Mutating a minibinder against a Nitrospira DUF488 protein

A protein surface that mixes arginines, acids and exposed hydrophobic groups poses an awkward problem: a binder must cover the greasy parts without stranding charges away from water. Our site, on a DUF488 domain-containing protein from unclassified Nitrospira, is such a surface. All structures and outcomes here are computed, with no experimental confirmation.

Target: MPTSKRQTRGRDLWNESRSMHDAQFFTLGYVGRSLHEIVVVLREARVRTLFDIRANAVSRFRPEFNKSHLQRFLEQEGICYKHVPSLGVPRKIRVPAINQGQRDTIWPWYDKHVIPGYLGKHLHGFLNSTEHPIAMMCAEANPEDCHRHRLCLELEARGMRGYDL

Starting binder, 83 residues: QKDLFKFFKENDDEDAEELFLELKYFYKNGRTPEELYKTFAKRGVDKKKILKLLEAFEKYFPHSDISNYIKELKKLFKEKYKQ

Co-folded model of the target and the binder:
């Protein structure tokens, strides 16, 4: 009989010690997957709210992930959509770091400036005013290439268990 | 490392960044230029826009690991994409 096992991806490496069943929150990236495939995994995880944490929720190559279209599609599927640009990485930070071959400098900056600024003001609303489980979405397929990973690590440090879909 | 900032600045930064993410994903996961072509063609991307960006990427990264991948993708859009 043919095996169904697939090659390991970066998401699979991050998830090795984690369980979707036990997760209290999720992250995901849309590169490499259709919107239909995204909805399937969101439903498997019972996600009620998707937080779009892109600084700019526009994709010319994936127009189905533009804010208006994505919101309508998800809400028709029973999933609440919220765009949170303040949890994104501004272009003025992202582009120079990439150009200098110093993309890794983005992560300490994000941890120092974005996470405390947002969570210091919005944590209660973020966690208590929203239908759970939540998923936080950006573009990159591998979570370690994306700022969603930093937010995941912070929430795990606060005692929540995460899983990258 | 290539000068991605110059490439992004000269080529409508956000569109170029998205193309780079898709190219990086498909290339690193062993998926073919035809698979990426079919993905973009299904979504109805602007032919002139995608060719402009692929030509710019090829110009700024002519000896990169993905140069042949980009050349093949560009050929698919030139020869097969009806828009």
């Amino acid at each position: 009989m043919p095996t169904s096992k697939r090659q390991t991806r970066g998401r699979d490496l991050w998830n090795e010690s984690r369980s979707m069943h036990d997760a209290q929150f999720f992250t995901l990236g849309y590169v490499g997957r259709s919107l239909h495939e995204i909805v399937v995994v969101l439903r498997e995880a019972r996600v009620r709210t998707l937080f779009d944490i892109r600084a700019n929720a526009v994709s010319r190559f994936r127009p189905e992930f533009n804010k208006s279209h994505l919101q309508r599609f998800l809400e028709q599927e029973g999933i609440c959509y919220k765009h949170v640009p303040s949890l994104g990485v501004p272009r003025k930070i992202r582009v120079p770091a990439i150009n200098q071959g110093q993309r890794d400098t983005i992560w300490p900056w994000y941890d120092k400036h974005v996470i405390p600024g947002y969570l210091g003001k919005h944590l209660h609303g973020f966690l208590n005013s929203t239908e759970h489980p939540i998923a936080m979405m950006c573009a990159e397929a591998n979570p370690e290439d994306c700022h969603r990973h930093r937010l995941c690590l912070e929430l795990e440090a606060r005692g929540m268990r995460g899983y990258d879909l | 490392q290539k000068d991605l900032f110059k490439f992004f600045k000269e080529n409508d930064d956000e569109d170029a960044e998205e193309l780079f993410l898709e190219l990086k994903y498909f290339y690193k996961n062993g998926r073919t230029p035809e698979e990426l072509y079919k993905t973009f063609a299904k979504r109805g991307v602007d032919k002139k826009k995608i060719l402009k960006l692929l030509e710019a990427f090829e110009k700024y990264f002519p000896h990169s690991d993905i140069s042949n991948y980009i050349k093949e993708l560009k050929k698919l859009f030139k020869e097969k994409y009806k828009q």

Mutations are always in the binder. Each mutant is built from and compared with the parent, the best design so far.

Mutant 1. D3S replaces an acid in helix 1 of the starting binder, which has no reliable placement on the target. The variant is predicted to bind about as well as the parent. Its placement remains uncertain, and the mutation is set aside.

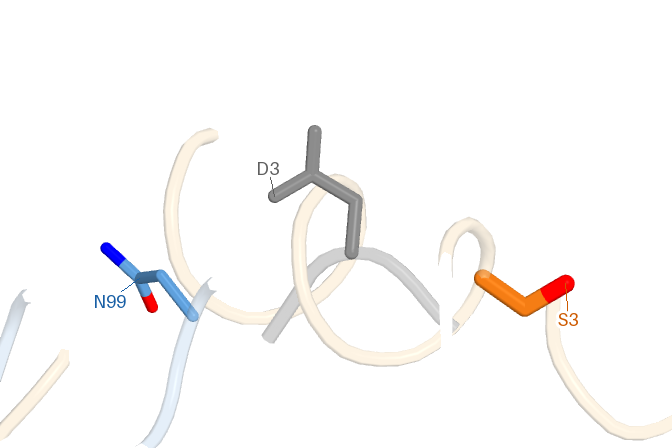
D3S near target N99, with the old side chain gray, the new one orange and target residues blue. These views use one predicted model apiece and draw its polar contacts as dashes; some don't hold up in repeat predictions, and the text doesn't count them.

Mutant 2. D3L+F5Y changes two helix 1 residues, neither with dependable contacts. Our calculations indicate that the pair is neutral toward complex formation. There is still no trustworthy pose to interpret, and the parent stays.

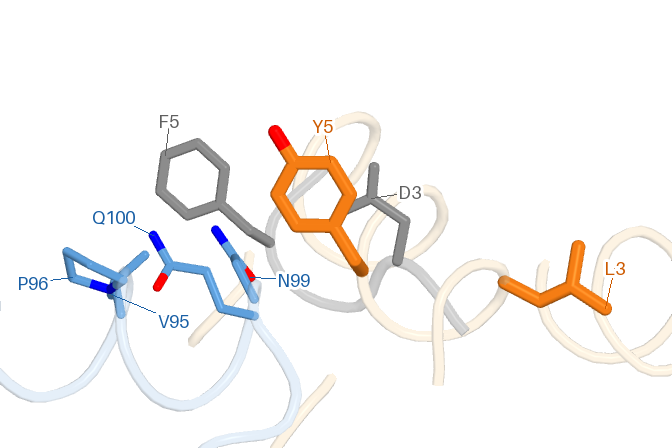
D3L+F5Y with target V95, P96, N99 and Q100.

Mutant 3. F5Y alone adds a hydroxyl to the helix 1 ring, again with no established contacts. This binder is expected to stick better and becomes the parent. Y5 rests against target I98, where a ring with a polar tip may suit a partly exposed surface. D3L apparently masks this benefit in mutant 2.

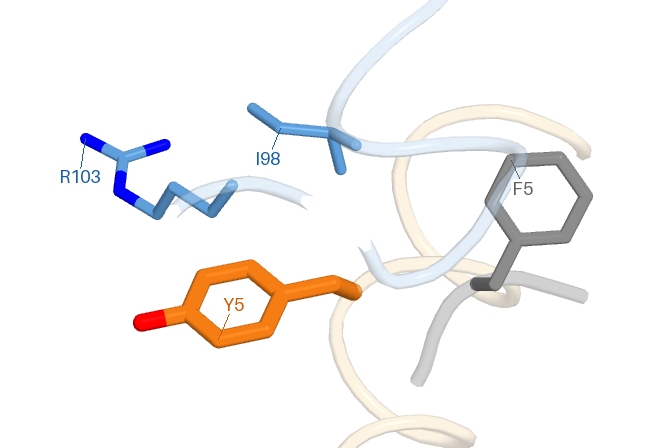
F5Y with target I98 and R103, the old binder laid onto the new pose.

Mutant 4. E14D shortens a helix 2 acid that forms salt bridges with target R91 and R94. The variant is modelled as a severely compromised binder and is dropped. The pose becomes uncertain although the charge is unchanged, suggesting that reach or helix stability matters in this parent.

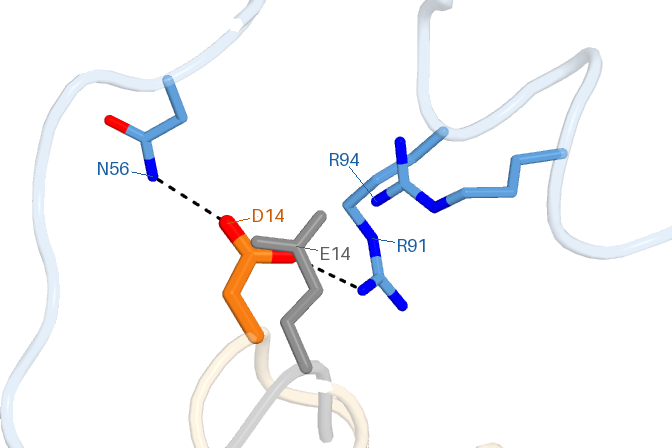
E14D with target N56, R91 and R94.

Mutant 5. Y25G removes a helix 2 ring lying against target V31, G32 and A141. Calculations indicate that this disfavors the complex, so Y25 stays. The binder adopts a different pose, with G25 only grazing target I98 through G101. The ring probably helps fix the orientation, and glycine may also loosen the helix.

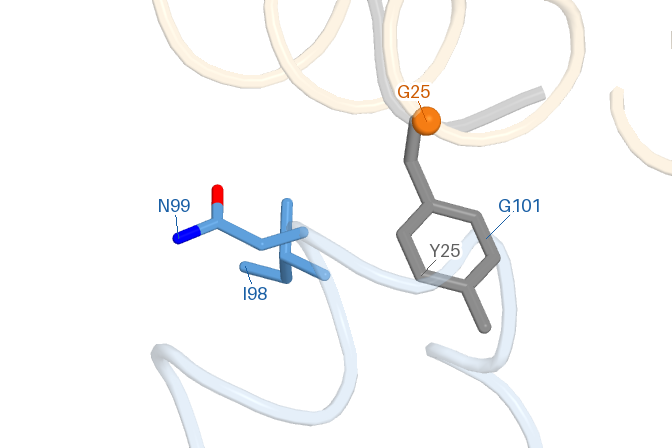
Y25G with target I98, N99 and G101, the old binder laid onto the new pose.

Mutant 6. T39D puts an acid in helix 3, where threonine leans on target R62. The mutant is predicted to stick far worse and is discarded. No dependable pose remains. A nearby arginine does not guarantee a useful salt bridge, and aspartate may supply too little packing surface.

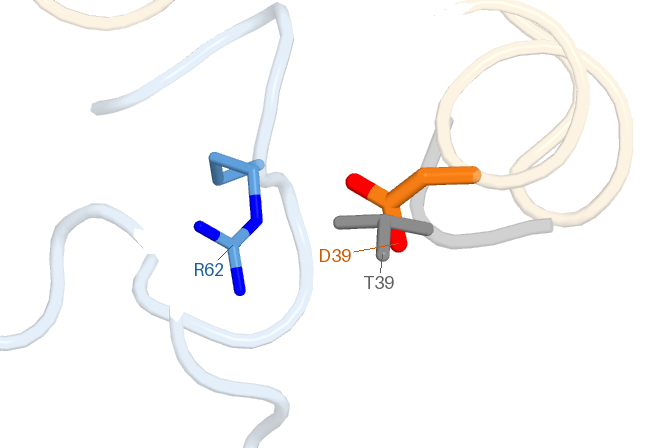
T39D beside target R62.

Mutant 7. F26N+K49R alters F26 in helix 2, which contacts target G32, and K49 in helix 4, which touches target F61 near the like-charged R60. The variant is computed to be a weaker binder and is rejected. The pose shifts, N26 finds no stable partner, and R49 remains near R60 without packing on F61. Binder E22 also loses a hydrogen bond to the G32 backbone, and binder F40 leaves F61. Either mutation could be responsible.

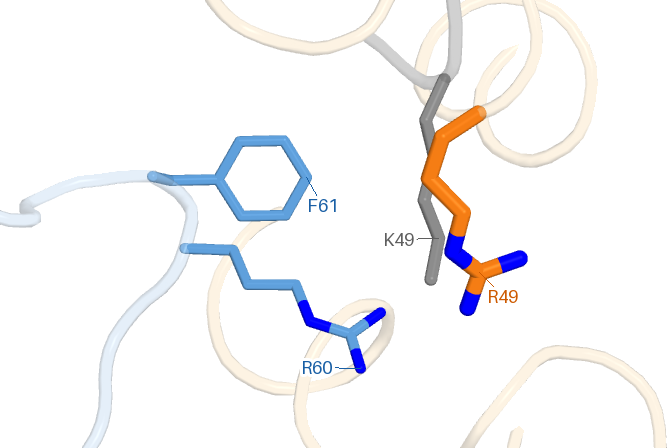
K49R with target R60 and F61.

Mutant 8. E22D shortens a helix 2 glutamate that touches target V31, hydrogen-bonds to the G32 backbone and pairs with R62. Calculations indicate that this strongly disfavors the complex, so E22 stays. The placement becomes unreliable, perhaps because aspartate cannot span these partners.

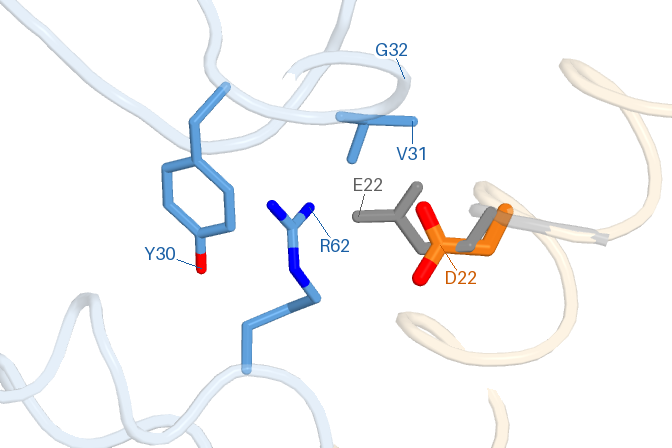
E22D with target Y30, V31, G32 and R62.

Mutant 9. T39H returns to the threonine against target R62. This binder is predicted to hold on better and becomes the parent. H39 keeps the contact, and binder E22 and R43 now pack against R62 too, although E22 gives up its bond to target G32 and binder K9 leaves target N99. A flat imidazole may help enclose the arginine in a way that threonine and aspartate cannot.

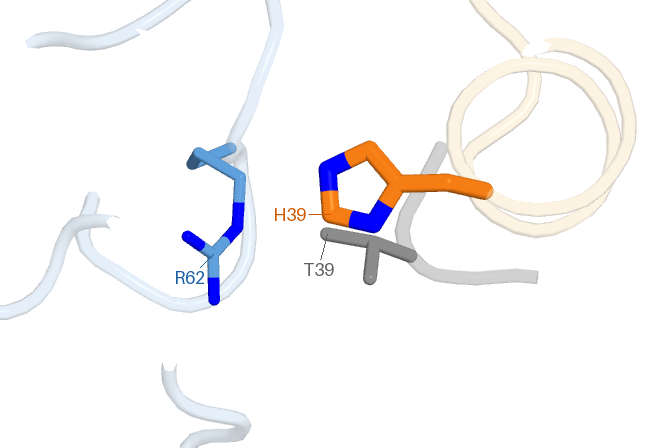
T39H beside target R62.

Mutant 10. L21I moves the branch point of a helix 2 side chain touching target V31 and E140. The variant is modelled as equivalent to the parent and is not kept. I21 has the same partners, while binder E18 gains packing and a backbone hydrogen bond at target F61. Either hydrophobic shape seems adequate.

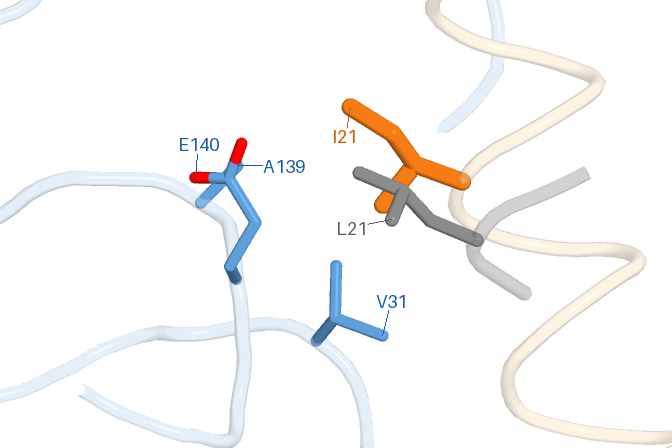
L21I with target V31, A139 and E140.

Mutant 11. D13P+E14D changes the start of helix 2. D13 only brushes target R91, while E14 now packs against and hydrogen-bonds to N56 and pairs with R94. Calculations indicate that the combination favors the complex, and both mutations are carried forward. P13 meets target V95, and D14 bridges R91 and R94. Binder E18 gains contact with target F61, while binder D15 loses its packing on R60. Proline suits a helix's first turn and may position the shorter acid that fares badly in mutant 4. However, H39 is also present now, and D13P is never tried alone.

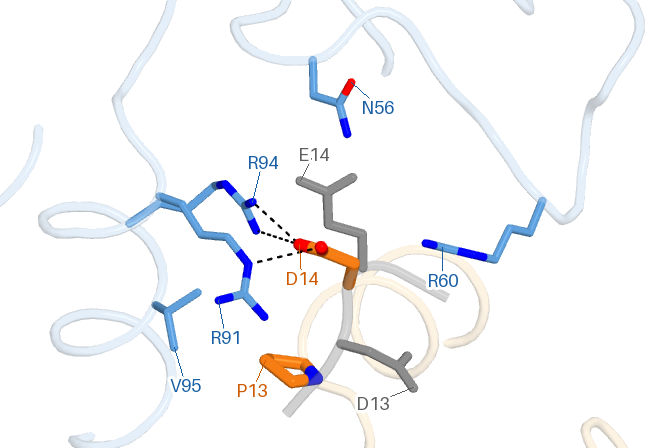
D13P+E14D with target N56, R91, R94 and V95.

Mutant 12. E22I removes the charge from a residue that packs on target V31 and R62 and forms a salt bridge with the latter. The mutant is expected to stick far worse, and E22 is retained. I22 preserves both packing contacts but cannot pair with the arginine. Together with E22D, this suggests that the position needs both charge and length.

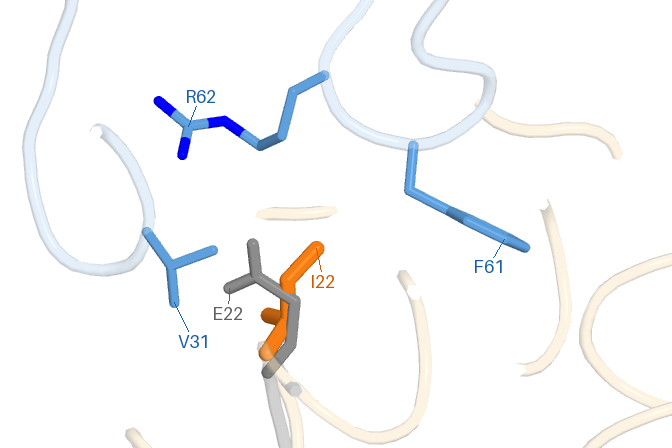
E22I with target V31, F61 and R62.

Mutant 13. D14W+E17R replaces two helix 2 acids. D14 pairs with target R91 and R94, while E17 pairs with R94 and R103, touches I98 and lies near the like-charged E140. The variant is predicted to be badly compromised and is dropped. Both new residues pack against R94, R17 pairs with E140, and binder Y5 gains contacts along target N99 to G101. These gains probably cannot repay the lost arginine salt bridges and the positive charge beside R94, though the mutations' separate effects are unknown.

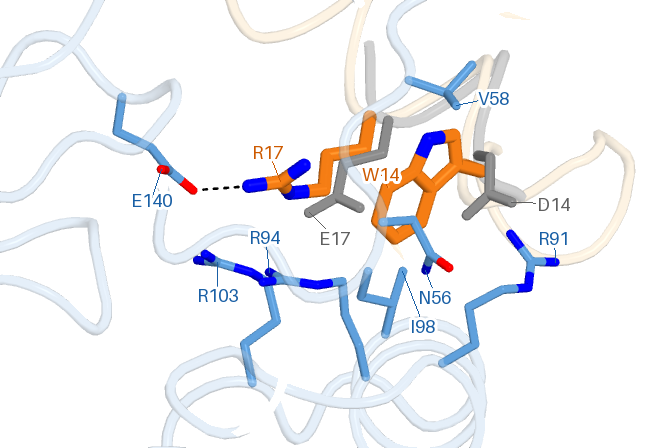
D14W+E17R with target R91, R94, I98, R103 and E140.

Mutant 14. K24Y replaces the helix 2 lysine paired with target D145. Calculations indicate that this disfavors the complex, so K24 stays. Y24 contacts target Q7 instead, and binder E17 slips off target I98. The ring seems a poor exchange for a complementary charge.

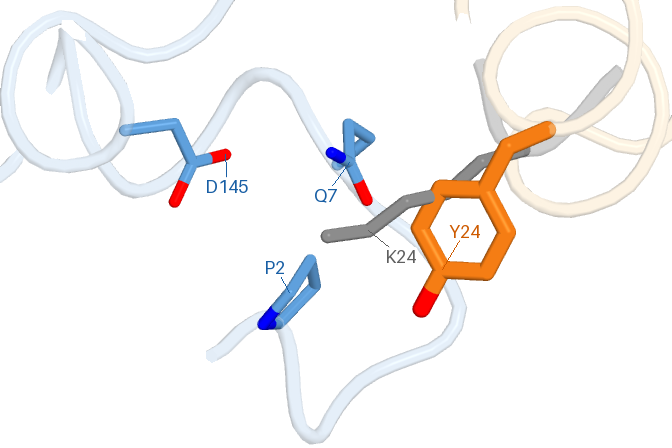
K24Y with target P2, Q7 and D145.

Mutant 15. K49M neutralizes the helix 4 lysine near target R60. This binder is predicted to stick better and becomes the parent. M49 lies against R60 and F61, and binder D14 adds packing on target R91, although E17 again loses I98. Methionine probably relieves repulsion, which lysine and arginine both retain, while offering a flexible nonpolar surface.

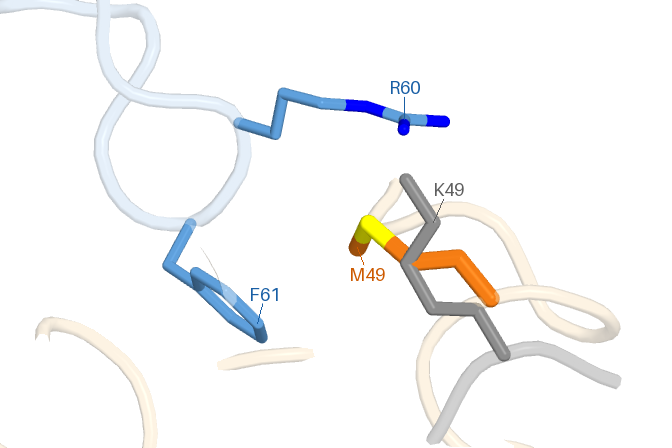
K49M with target R60 and F61.

Mutant 16. D3N swaps an acid for an amide at a helix 1 position with no persistent target contact. The variant is modelled as an improved binder and is carried forward. N3 has no stable partner either. Binder E17 regains target I98, but the contacts offer no clear explanation.

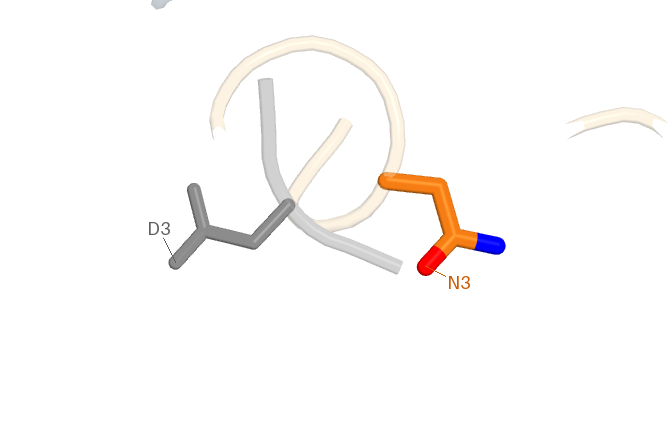
D3N, with no target residue close enough to draw.

Mutant 17. E18D shortens a helix 2 acid that hydrogen-bonds to target Y30 and S59 and rests on F61. Calculations indicate little effect on complex formation, and the parent stays. D18 keeps F61 but loses both hydrogen bonds, while binder L4 loses its packing and Y5 its backbone bond at target N99. These interactions appear dispensable here.

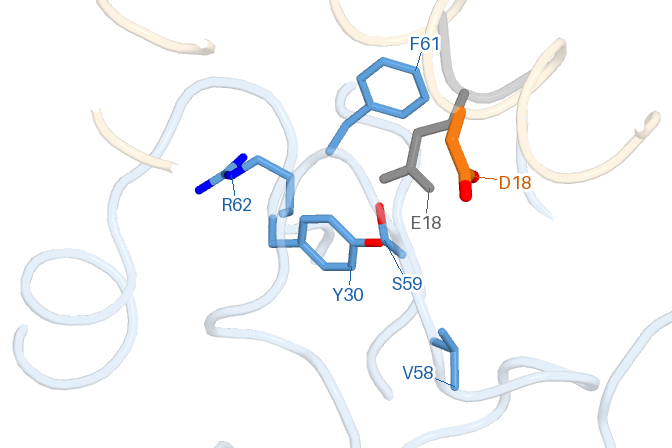
E18D with target Y30, S59 and F61.

Mutant 18. Q1N shortens the binder's first residue, which packs on target Q100 and hydrogen-bonds to its backbone. The mutant is expected to stick about as well as the parent and is not adopted. N1 keeps the bond without the packing, which probably contributes little at a chain end.

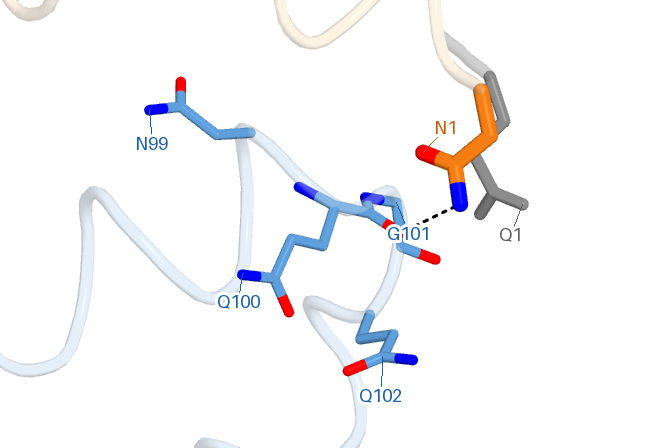
Q1N with target N99, Q100, G101 and Q102.

The best design is mutant 16, carrying D3N+F5Y+D13P+E14D+T39H+K49M. It is predicted to bind far better than the starting binder, with a confidently modelled interface.

Final binder: QKNLYKFFKENDPDDAEELFLELKYFYKNGRTPEELYKHFAKRGVDKKMILKLLEAFEKYFPHSDISNYIKELKKLFKEKYKQ

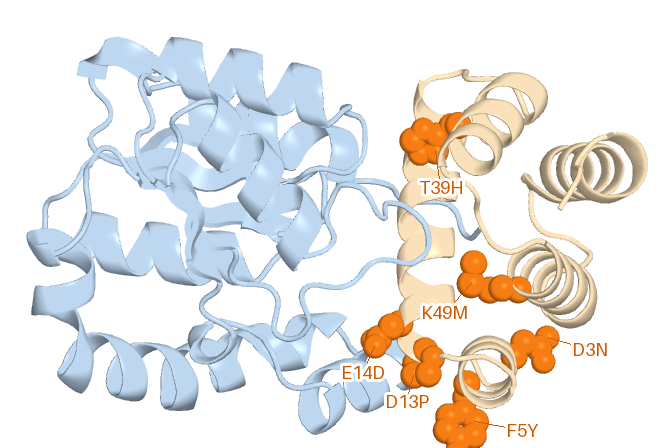
The final complex, with the target pale blue, the binder pale orange and side chains that differ from the start as orange spheres.

For this target, the predictions favor a helix 2 that matches the site's charges: acids at binder positions 14 and 17 for target R91, R94 and R103, glutamate at 22 for target R62, and lysine at 24 for target D145. Aspartate at 14 is favored in the company of proline at 13. Around these charges, the models favor packing from binder Y25 and a branched hydrophobe at 21 over target V31, H39 against target R62, and Y5 in helix 1, which ends up beside target N99. Neutral M49 joins binder L19, F40, V45, I50 and L53 around target F61.

The predictions argue against shortening E22 or making it hydrophobic, stripping the ring from 25, replacing both acids at 14 and 17, or placing aspartate at 39, tyrosine at 24 or a positive charge at 49. Positions 1, 18 and 21 tolerate the conservative swaps tried, and asparagine at 3 is favored for reasons the contacts leave open.